# Mutating a nanobody against ribonuclease VapC

The target is ribonuclease VapC from Verrucomicrobiota: MILDTCALLWLPSGDPRLTPQARERLAAERTVSFCAISAFEIALKVRDRKLELPLPPARWVRAMVDHYGLTEIPLDAELCAAAAALPPYHRDPADRFIIAAAQRLRLPVVTVDQRFAAYGVELVH

The starting nanobody is: QVQLQESGGGLVQAGGSLRLSCAASGSKQVFAFMGWYRQAPGKQREFVAISFGSRTYYAGSVKGRFTISRDNAKNTVYLQMNSLEPEDTAVYYCNVWRGDKVYWGQGTQVTVSA

Here is the predicted structure of the unmutated complex.
């Protein structure tokens, strides 16, 4: 199961936009992952003052990995090329990396963004 | 509204100890991240320690001397500061994080004399 950027942020805060059903399914999973592009997106939001974190972005992500036992999905050249080649149903570059990772690994995505479904990705919300 | 009340600061001789406390009010939820930063005169605010669930993280400069702990029933975070040195002199701020914003206390002064 792959967290999108919003789900990653909602996980420690108790935000109800990550529903009790989604939290229950996450707790039952052996492996919960996030795409490395989410760290970039978070760092940009902090730089642009659209998000405040209690730690610098890289350290915050490390704390999340350590606490929840998350698996980081790295960006490699093949994943980047696949993200670029996706049909233009969803144009957000960061979300395209997450979609491409979910397709490659055949994993559902924890997201409230229904546009992910257009790529044949199972949604958890 | 989340409000933070720090206490426990003061003047201490080098080698001494202080225990800081910070009580969070205005919310019944337990905060996942509670922590401490400090700001010395003429310097940027710097990370000291943070508590996240059962895990604790420290700045290298305080590791082994400072201990962060929390009491979730009181919504309170503590900083036990041992082996204090003059370079630990700063205003100490507690914080909590609530998904998109960090809430800061007003700070408590710690002064370590040689």
């Amino acid at each position: 199961m792959i967290l999108d950027t919003c789900a990653l942020l909602w996980l420690p805060s108790g935000d109800p936009r990550l529903t009790p059903q989604a939290r229950e399914r996450l707790a039952a999973e052996r492996t919960v992952s996030f795409c490395a592009i989410s760290a970039f997106e978070i760092a940009l939001k902090v730089r642009d003052r659209k998000l405040e974190l209690p730690l610098p972005p890289a350290r915050w992500v490390r704390a999340m990995v350590d606490h929840y036992g998350l698996t980081e999905i790295p960006l490699d050249a093949e994943l980047c090329a696949a993200a670029a080649a996706l049909p233009p149903y969803h144009r957000d570059p960061a979300d395209r990396f997450i979609i491409a990772a979910a397709q490659r690994l055949r994993l559902p995505v924890v997201t409230v963004d229904q546009r992910f479904a257009a790529y044949g990705v199972e949604l958890v919300h | 509204q989340v409000q933070l009340q720090e206490s426990g600061g003061g003047l201490v001789q080098a080698g001494g100890s202080l225990r800081l406390s910070c009580a969070a009010s205005g919310s019944k939820q337990v905060f996942a991240f509670m922590g401490w930063y400090r700001q010395a005169p003429g310097k940027q605010r710097e990370f000291v320690a943070i508590s996240f669930g059962s895990r604790t993280y420290y700045a290298g400069s305080v590791k082994g001397r400072f201990t962060i702990s929390r009491d979730n029933a009181k919504n309170t975070v503590y900083l036990q500061m041992n082996s204090l040195e003059p370079e630990d002199t700063a205003v100490y701020y507690c914080n909590v994080w609530r998904g998109d914003k960090v809430y800061w206390g007003q700070g408590t002064q710690v002064t370590v004399s040689a």

The site on VapC combines two loops, Pro12 to Arg17 and Leu51 to Leu55, with helical residues Leu9, Trp10 and much of Arg59 to Tyr68. It offers nonpolar surface at Pro12, Pro54, Leu55 and Trp60, and backbone hydrogen-bonding partners around Glu52.

Numbering is sequential along each chain and follows no antibody scheme. All structures and binding outcomes here are computed, not measured. Each variant is built on and compared with the reference, the best design so far.

## 1. G99Q/D100A/V102N

In CDR3, Gly99 grazes target Ser13 and Leu51. Binder Asp100 and Val102 hydrogen-bond through their backbones to target Glu52, and the valine rests against Glu52 and Leu53.

The variant ranks higher and becomes the reference. Gln99 hydrogen-bonds to target Asp15, Asn102 adds a bond to the target's Leu53 backbone, and Ala100 keeps its backbone bond. The new bonds may help, as may removing an acid near Glu52, but their effects cannot be separated.

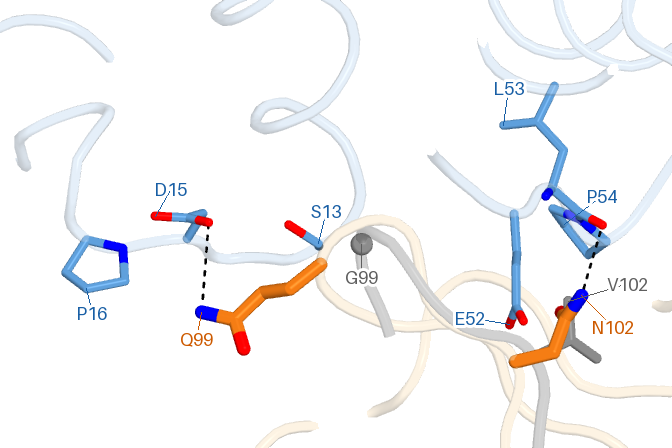
V102N and G99Q near target Asp15, Glu52 and Leu53, with old side chains gray, new ones orange and target residues blue. The close-ups each come from a single predicted structure, whose polar contacts are dashed; a bond that most other predictions lack is treated as absent in the text.

## 2. Y57V/K101R/N102L

Tyr57 in CDR2 lies against target Ala63. In CDR3, Lys101 brushes target Glu52, and Asn102 bonds to Glu52 and Leu53.

Predicted affinity decreases sharply. Val57 only skims target Arg59, Arg101 remains peripheral, and Leu102 trades the Leu53 hydrogen bond for packing along that target loop. Losing the aromatic contact, the hydrogen bond or both probably costs more than the packing returns.

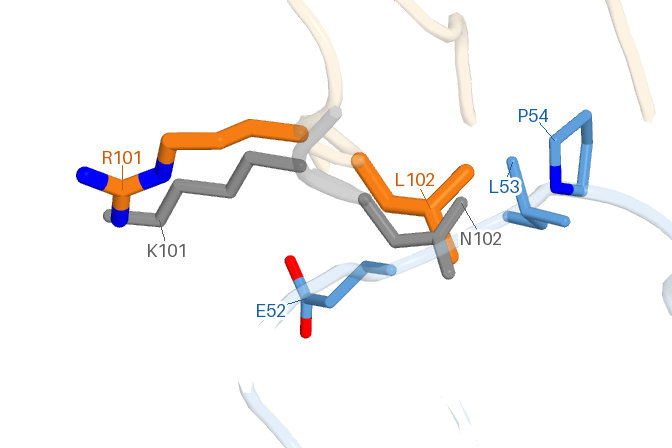
N102L and K101R beside target Glu52, Leu53 and Pro54.

## 3. R98W/Q99N/N102L

Within CDR3, Arg98 lightly contacts target Ser13, Gln99 bonds to target Asp15, and Asn102 holds the target's Leu53 backbone.

This combination ranks lower. Trp98 engages target Ser13, Asn99 switches to target Arg17, and binder Trp97 picks up target Leu9. These gains apparently fail to offset the lost bonds to Asp15 and Leu53.

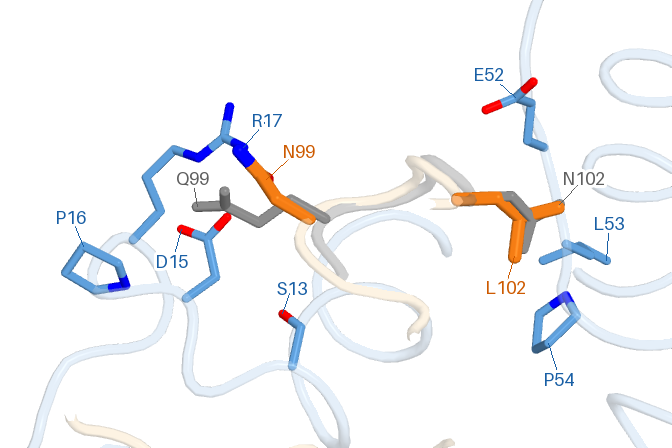
N102L and Q99N with target Asp15, Arg17, Glu52 and Leu53.

## 4. Q29D/F52K/Y57E

Gln29 in CDR1 skirts target Ser13 and Gly14. In CDR2, Phe52 covers target Pro12, Ala63, Met64, His67 and Tyr68, while Tyr57 also meets Ala63.

The variant ranks far lower, and no reliable binding mode emerges. Placing charges against a largely nonpolar patch is a plausible cause, since they must shed water to sit there.

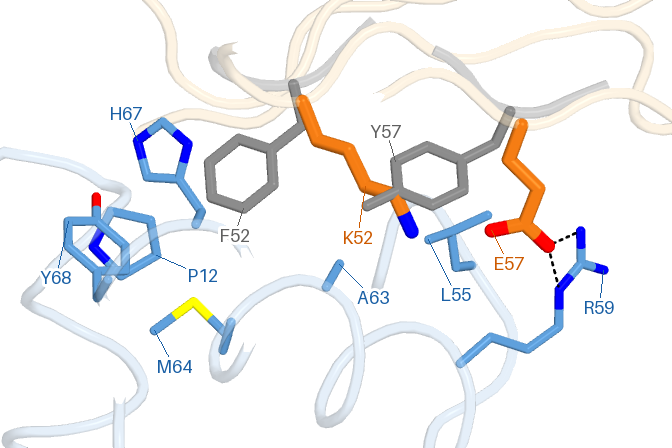
F52K and Y57E with target Pro12, Ala63, Met64 and His67.

## 5. F33L/Y57N/N102H

Phe33 in CDR1 sits against target Pro12, Pro54 and Trp60. Binder Tyr57 covers target Ala63, and Asn102 bonds to the target's Glu52 and Leu53.

Predicted affinity decreases steeply, leaving the nanobody's placement uncertain. All three CDRs change at contact positions, so the damage could come from any of them.

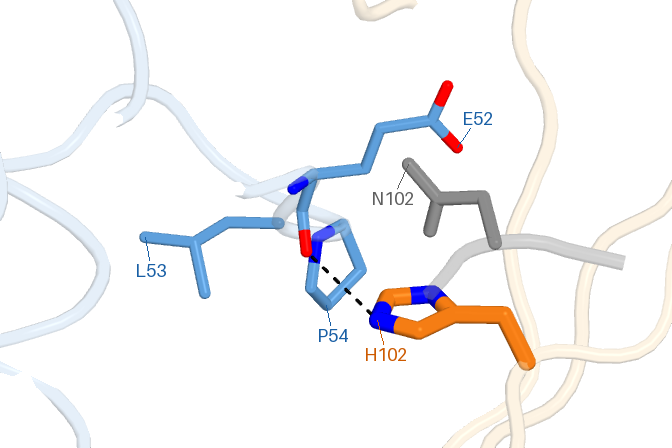
N102H with target Glu52, Leu53 and Pro54.

## 6. G53R

Gly53 in CDR2 makes only glancing contact with target His67.

Arginine here ranks lower. It hydrogen-bonds to target His67, Tyr68 and the Pro12 backbone, and other contacts appear nearby, while binder Ala32 loses Pro12. The contacts alone do not explain the drop; desolvating arginine or losing glycine's backbone freedom might.

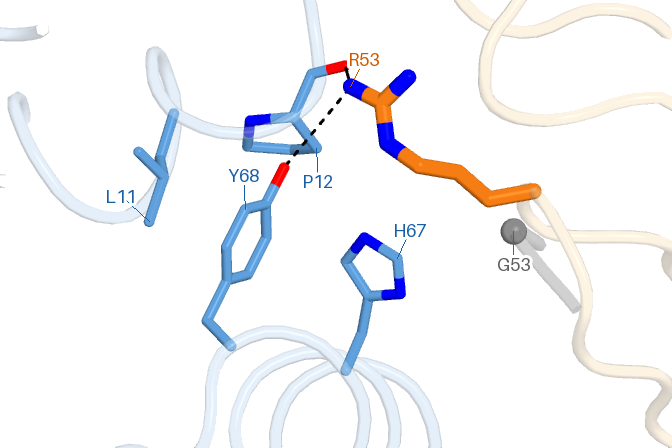
G53R near target Pro12, His67 and Tyr68.

## 7. A32N/F52L/Q99N

Ala32 in CDR1 touches target Pro12, binder Phe52 spans that proline and the target helix, and Gln99 bonds to target Asp15.

The result ranks far below the reference. Asn32 bonds to the Pro12 backbone, Leu52 retains only target Ala63, Met64 and His67, and the shorter Asn99 loses the Asp15 bond. That loss could matter, as could a polar group at binder position 32, but neither is isolated.

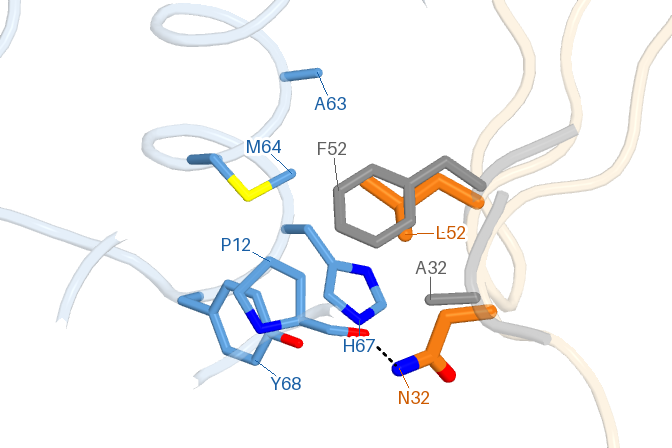
F52L and A32N with target Pro12, Ala63, Met64 and His67.

## 8. Y57W

The ring of binder Tyr57 rests on target Ala63.

Predicted affinity is essentially unchanged, and the reference keeps tyrosine. Trp57 makes the same contact, suggesting that either ring covers this small side chain adequately.

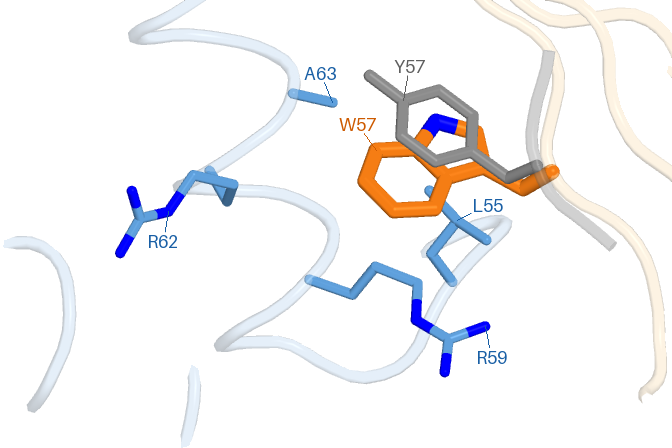
Y57W beside target Arg59, Arg62 and Ala63.

## 9. A100R

Ala100 in CDR3 shares a main-chain hydrogen bond with target Glu52.

With arginine, predicted affinity decreases. The bond survives and the side chain reaches target Leu51, but its positive charge lands near target Lys45. Repulsion probably outweighs the added packing.

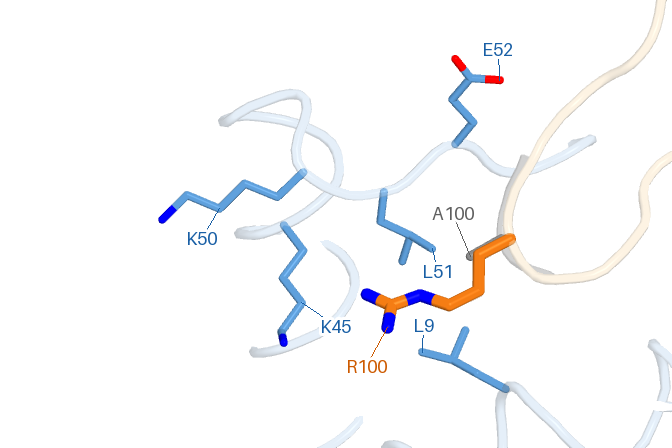
A100R near target Lys45, Leu51 and Glu52.

## 10. A32R/R55N/Y58L

Binder Ala32 contacts target Pro12. In CDR2, Arg55 lies along target Asp66 and bonds to its backbone, while Tyr58 grazes target Arg59.

This variant ranks much lower. Arg32 still meets Pro12 and Leu58 stays marginal, but Asn55 gives up the hold on Asp66. Either that loss or the bulky charge at binder position 32 could be responsible.

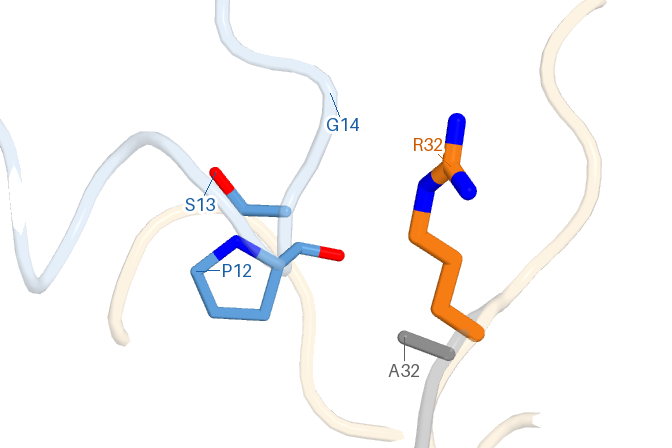
A32R beside target Pro12, Ser13 and Gly14.

## 11. N102A

Binder Asn102 bonds to target Glu52 through its backbone, and to the Leu53 backbone through its side chain.

Truncation greatly decreases predicted affinity, and the complex can no longer be modelled with confidence. This single mutation suggests that the amide helps fasten CDR3 to the target loop in this reference.

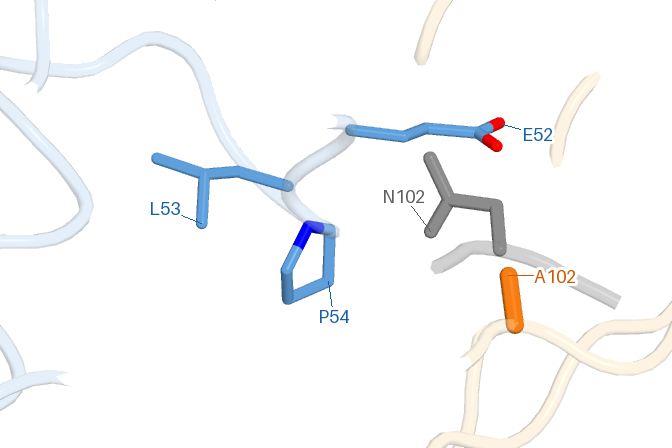
N102A with target Glu52, Leu53 and Pro54.

## 12. F52L

Binder Phe52 contacts target Pro12, Ala63, Met64, His67 and Tyr68.

Leucine ranks higher and is carried forward. It packs against just Ala63 and His67, but its backbone now bonds to His67. Binder Phe33 also gains target Met64, and Arg55 gains His67. A smaller nonpolar side chain may let its neighbors settle against the helix. The drop in variant 7 therefore probably involves the accompanying mutations.

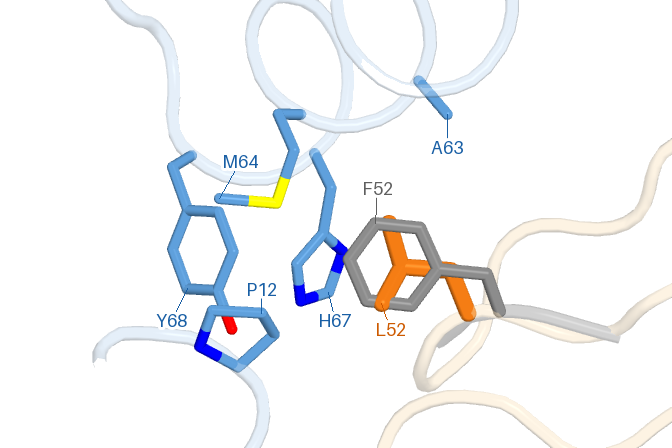
F52L among target Pro12, Ala63, Met64, His67 and Tyr68.

## 13. N95Y

Asn95, at the base of CDR3, only just reaches target Pro54.

A large decrease in predicted affinity follows. Tyr95 packs against Pro54 and binder Asn102 gains contact with target Glu52, but Phe33 loses target Met64 and Arg55 loses its bond to target Asp66 and its packing on His67. The ring may be levering the nanobody off the helix.

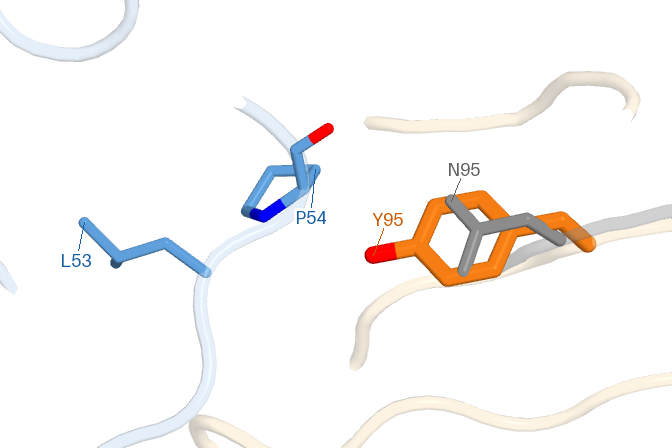
N95Y beside target Leu53 and Pro54.

## 14. F33H/G53T/A100V

Binder Phe33 nestles among target Pro12, Pro54, Trp60 and Met64. Gly53 brushes target His67, and Ala100 pairs with the target's Glu52 backbone.

The variant ranks far lower, with no dependable pose to inspect. A more polar ring in the hydrophobic center is one suspect, and a branched residue replacing glycine is another.

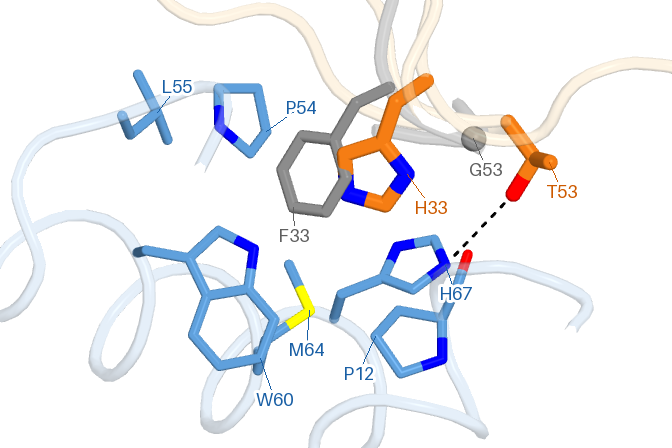
F33H and G53T with target Pro12, Pro54, Trp60 and His67.

## 15. I50L/N95G/A100G

Ile50 in CDR2 lies on target Pro54 and Leu55. Binder Asn95 borders that proline, and Ala100 makes its backbone bond to target Glu52.

Predicted affinity decreases. Leu50 and Gly100 preserve their contacts, and Gly95 has no persistent partner, so the interface explains little. Two extra glycines may make CDR3 costlier to order.

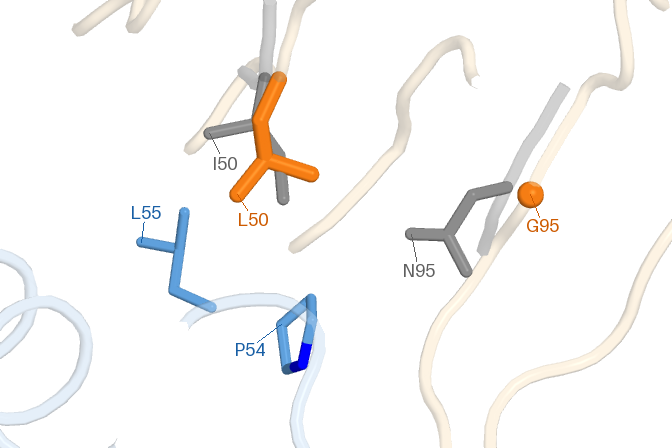
I50L and N95G near target Pro54 and Leu55.

## 16. L52F/S54D/N102D

In CDR2, Leu52 meets target Ala63 and His67, and Ser54 skims that histidine. Binder Asn102 bonds to target Glu52 and Leu53.

This set ranks much lower and yields no trustworthy complex. Besides reversing the favorable F52L, it introduces Asp102, which cannot donate asparagine's side-chain hydrogen bond and might repel target Glu52.

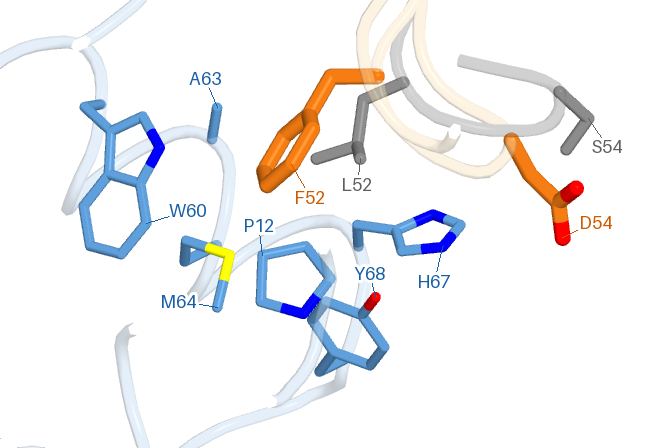
L52F and S54D, laid onto the earlier design's pose, with target Ala63, Met64 and His67.

## 17. L52Y/G53N/W97Q

Binder Leu52 and Gly53 face target His67. Trp97 in CDR3 contacts target Pro12, Leu53, Pro54 and Trp60, and bonds to the Glu52 backbone.

Predicted affinity decreases heavily, and the binding geometry is unresolved. Losing the indole that bridges both target loops is a likely cause, although the CDR2 mutations may contribute.

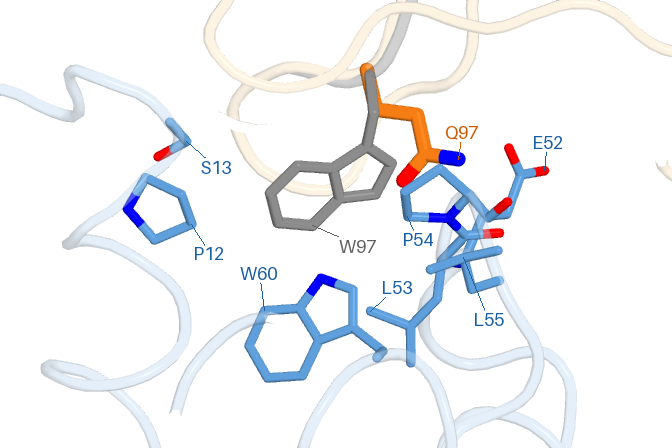
W97Q, laid onto the earlier design's pose, with target Pro12, Leu53, Pro54 and Trp60.

## 18. F31D/R55N/A100L

Phe31 in CDR1 has no stable target contact. Binder Arg55 engages target Asp66 and His67, and Ala100 bonds to the target's Glu52 backbone.

The variant ranks higher and becomes the reference. Asp31 hydrogen-bonds to target His67 and, backbone to backbone, to Ser13. Leu100 exchanges the Glu52 bond for packing on target Leu9 and Leu51, while Asn55 largely releases the helix. Binder Trp97 and Arg98 gain target Ser13 as Ala32 and Phe33 leave target Pro12, and Phe33 takes over target Ala63 from Leu52. The new polar and hydrophobic contacts plausibly outweigh the losses, though no single mutation can be credited.

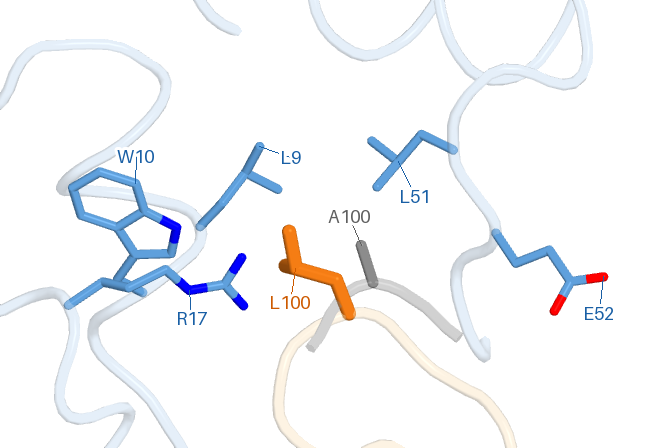
A100L among target Leu9, Trp10, Arg17 and Leu51.

## The final design and what the target favors

Variant 18 is the best overall, ranking far higher than the start with a confidently modelled interface. It carries F31D/F52L/R55N/G99Q/D100L/V102N.

Its sequence is: QVQLQESGGGLVQAGGSLRLSCAASGSKQVDAFMGWYRQAPGKQREFVAISLGSNTYYAGSVKGRFTISRDNAKNTVYLQMNSLEPEDTAVYYCNVWRQLKNYWGQGTQVTVSA

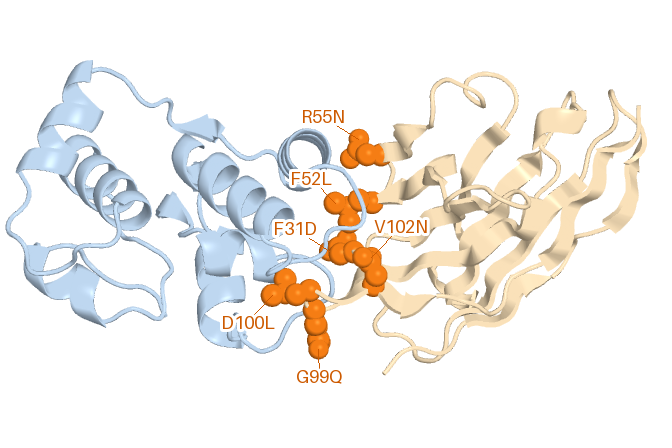
The final complex, with the target pale blue, the binder pale orange and side chains that differ from the start as orange spheres.

The predictions favor a hydrophobic center, with binder Phe33 and Trp97 against target Pro54 and Trp60. Ile50 and framework Phe47 cover target Leu55, while framework Tyr37 bonds to the target's Pro54 backbone. Along the helix, binder position 52 prefers leucine to phenylalanine, and 57 accepts tyrosine or tryptophan.

Around this center, the favored combination places Asp31 by target His67, Gln99 by target Asp15 and Arg17, and nonpolar Leu100 against target Leu9 and Leu51. Asparagine is strongly preferred to alanine at binder position 102 in an earlier reference, although it is not among the final design's main contacts.

The predictions argue against arginine at binder positions 53 and 100 and a bulky ring at 95. Less directly, since those mutations come in groups, they also discourage replacing the central aromatics or putting charges at 52 and 57. Extra contacts alone are a poor guide, because several variants gain them and still rank lower.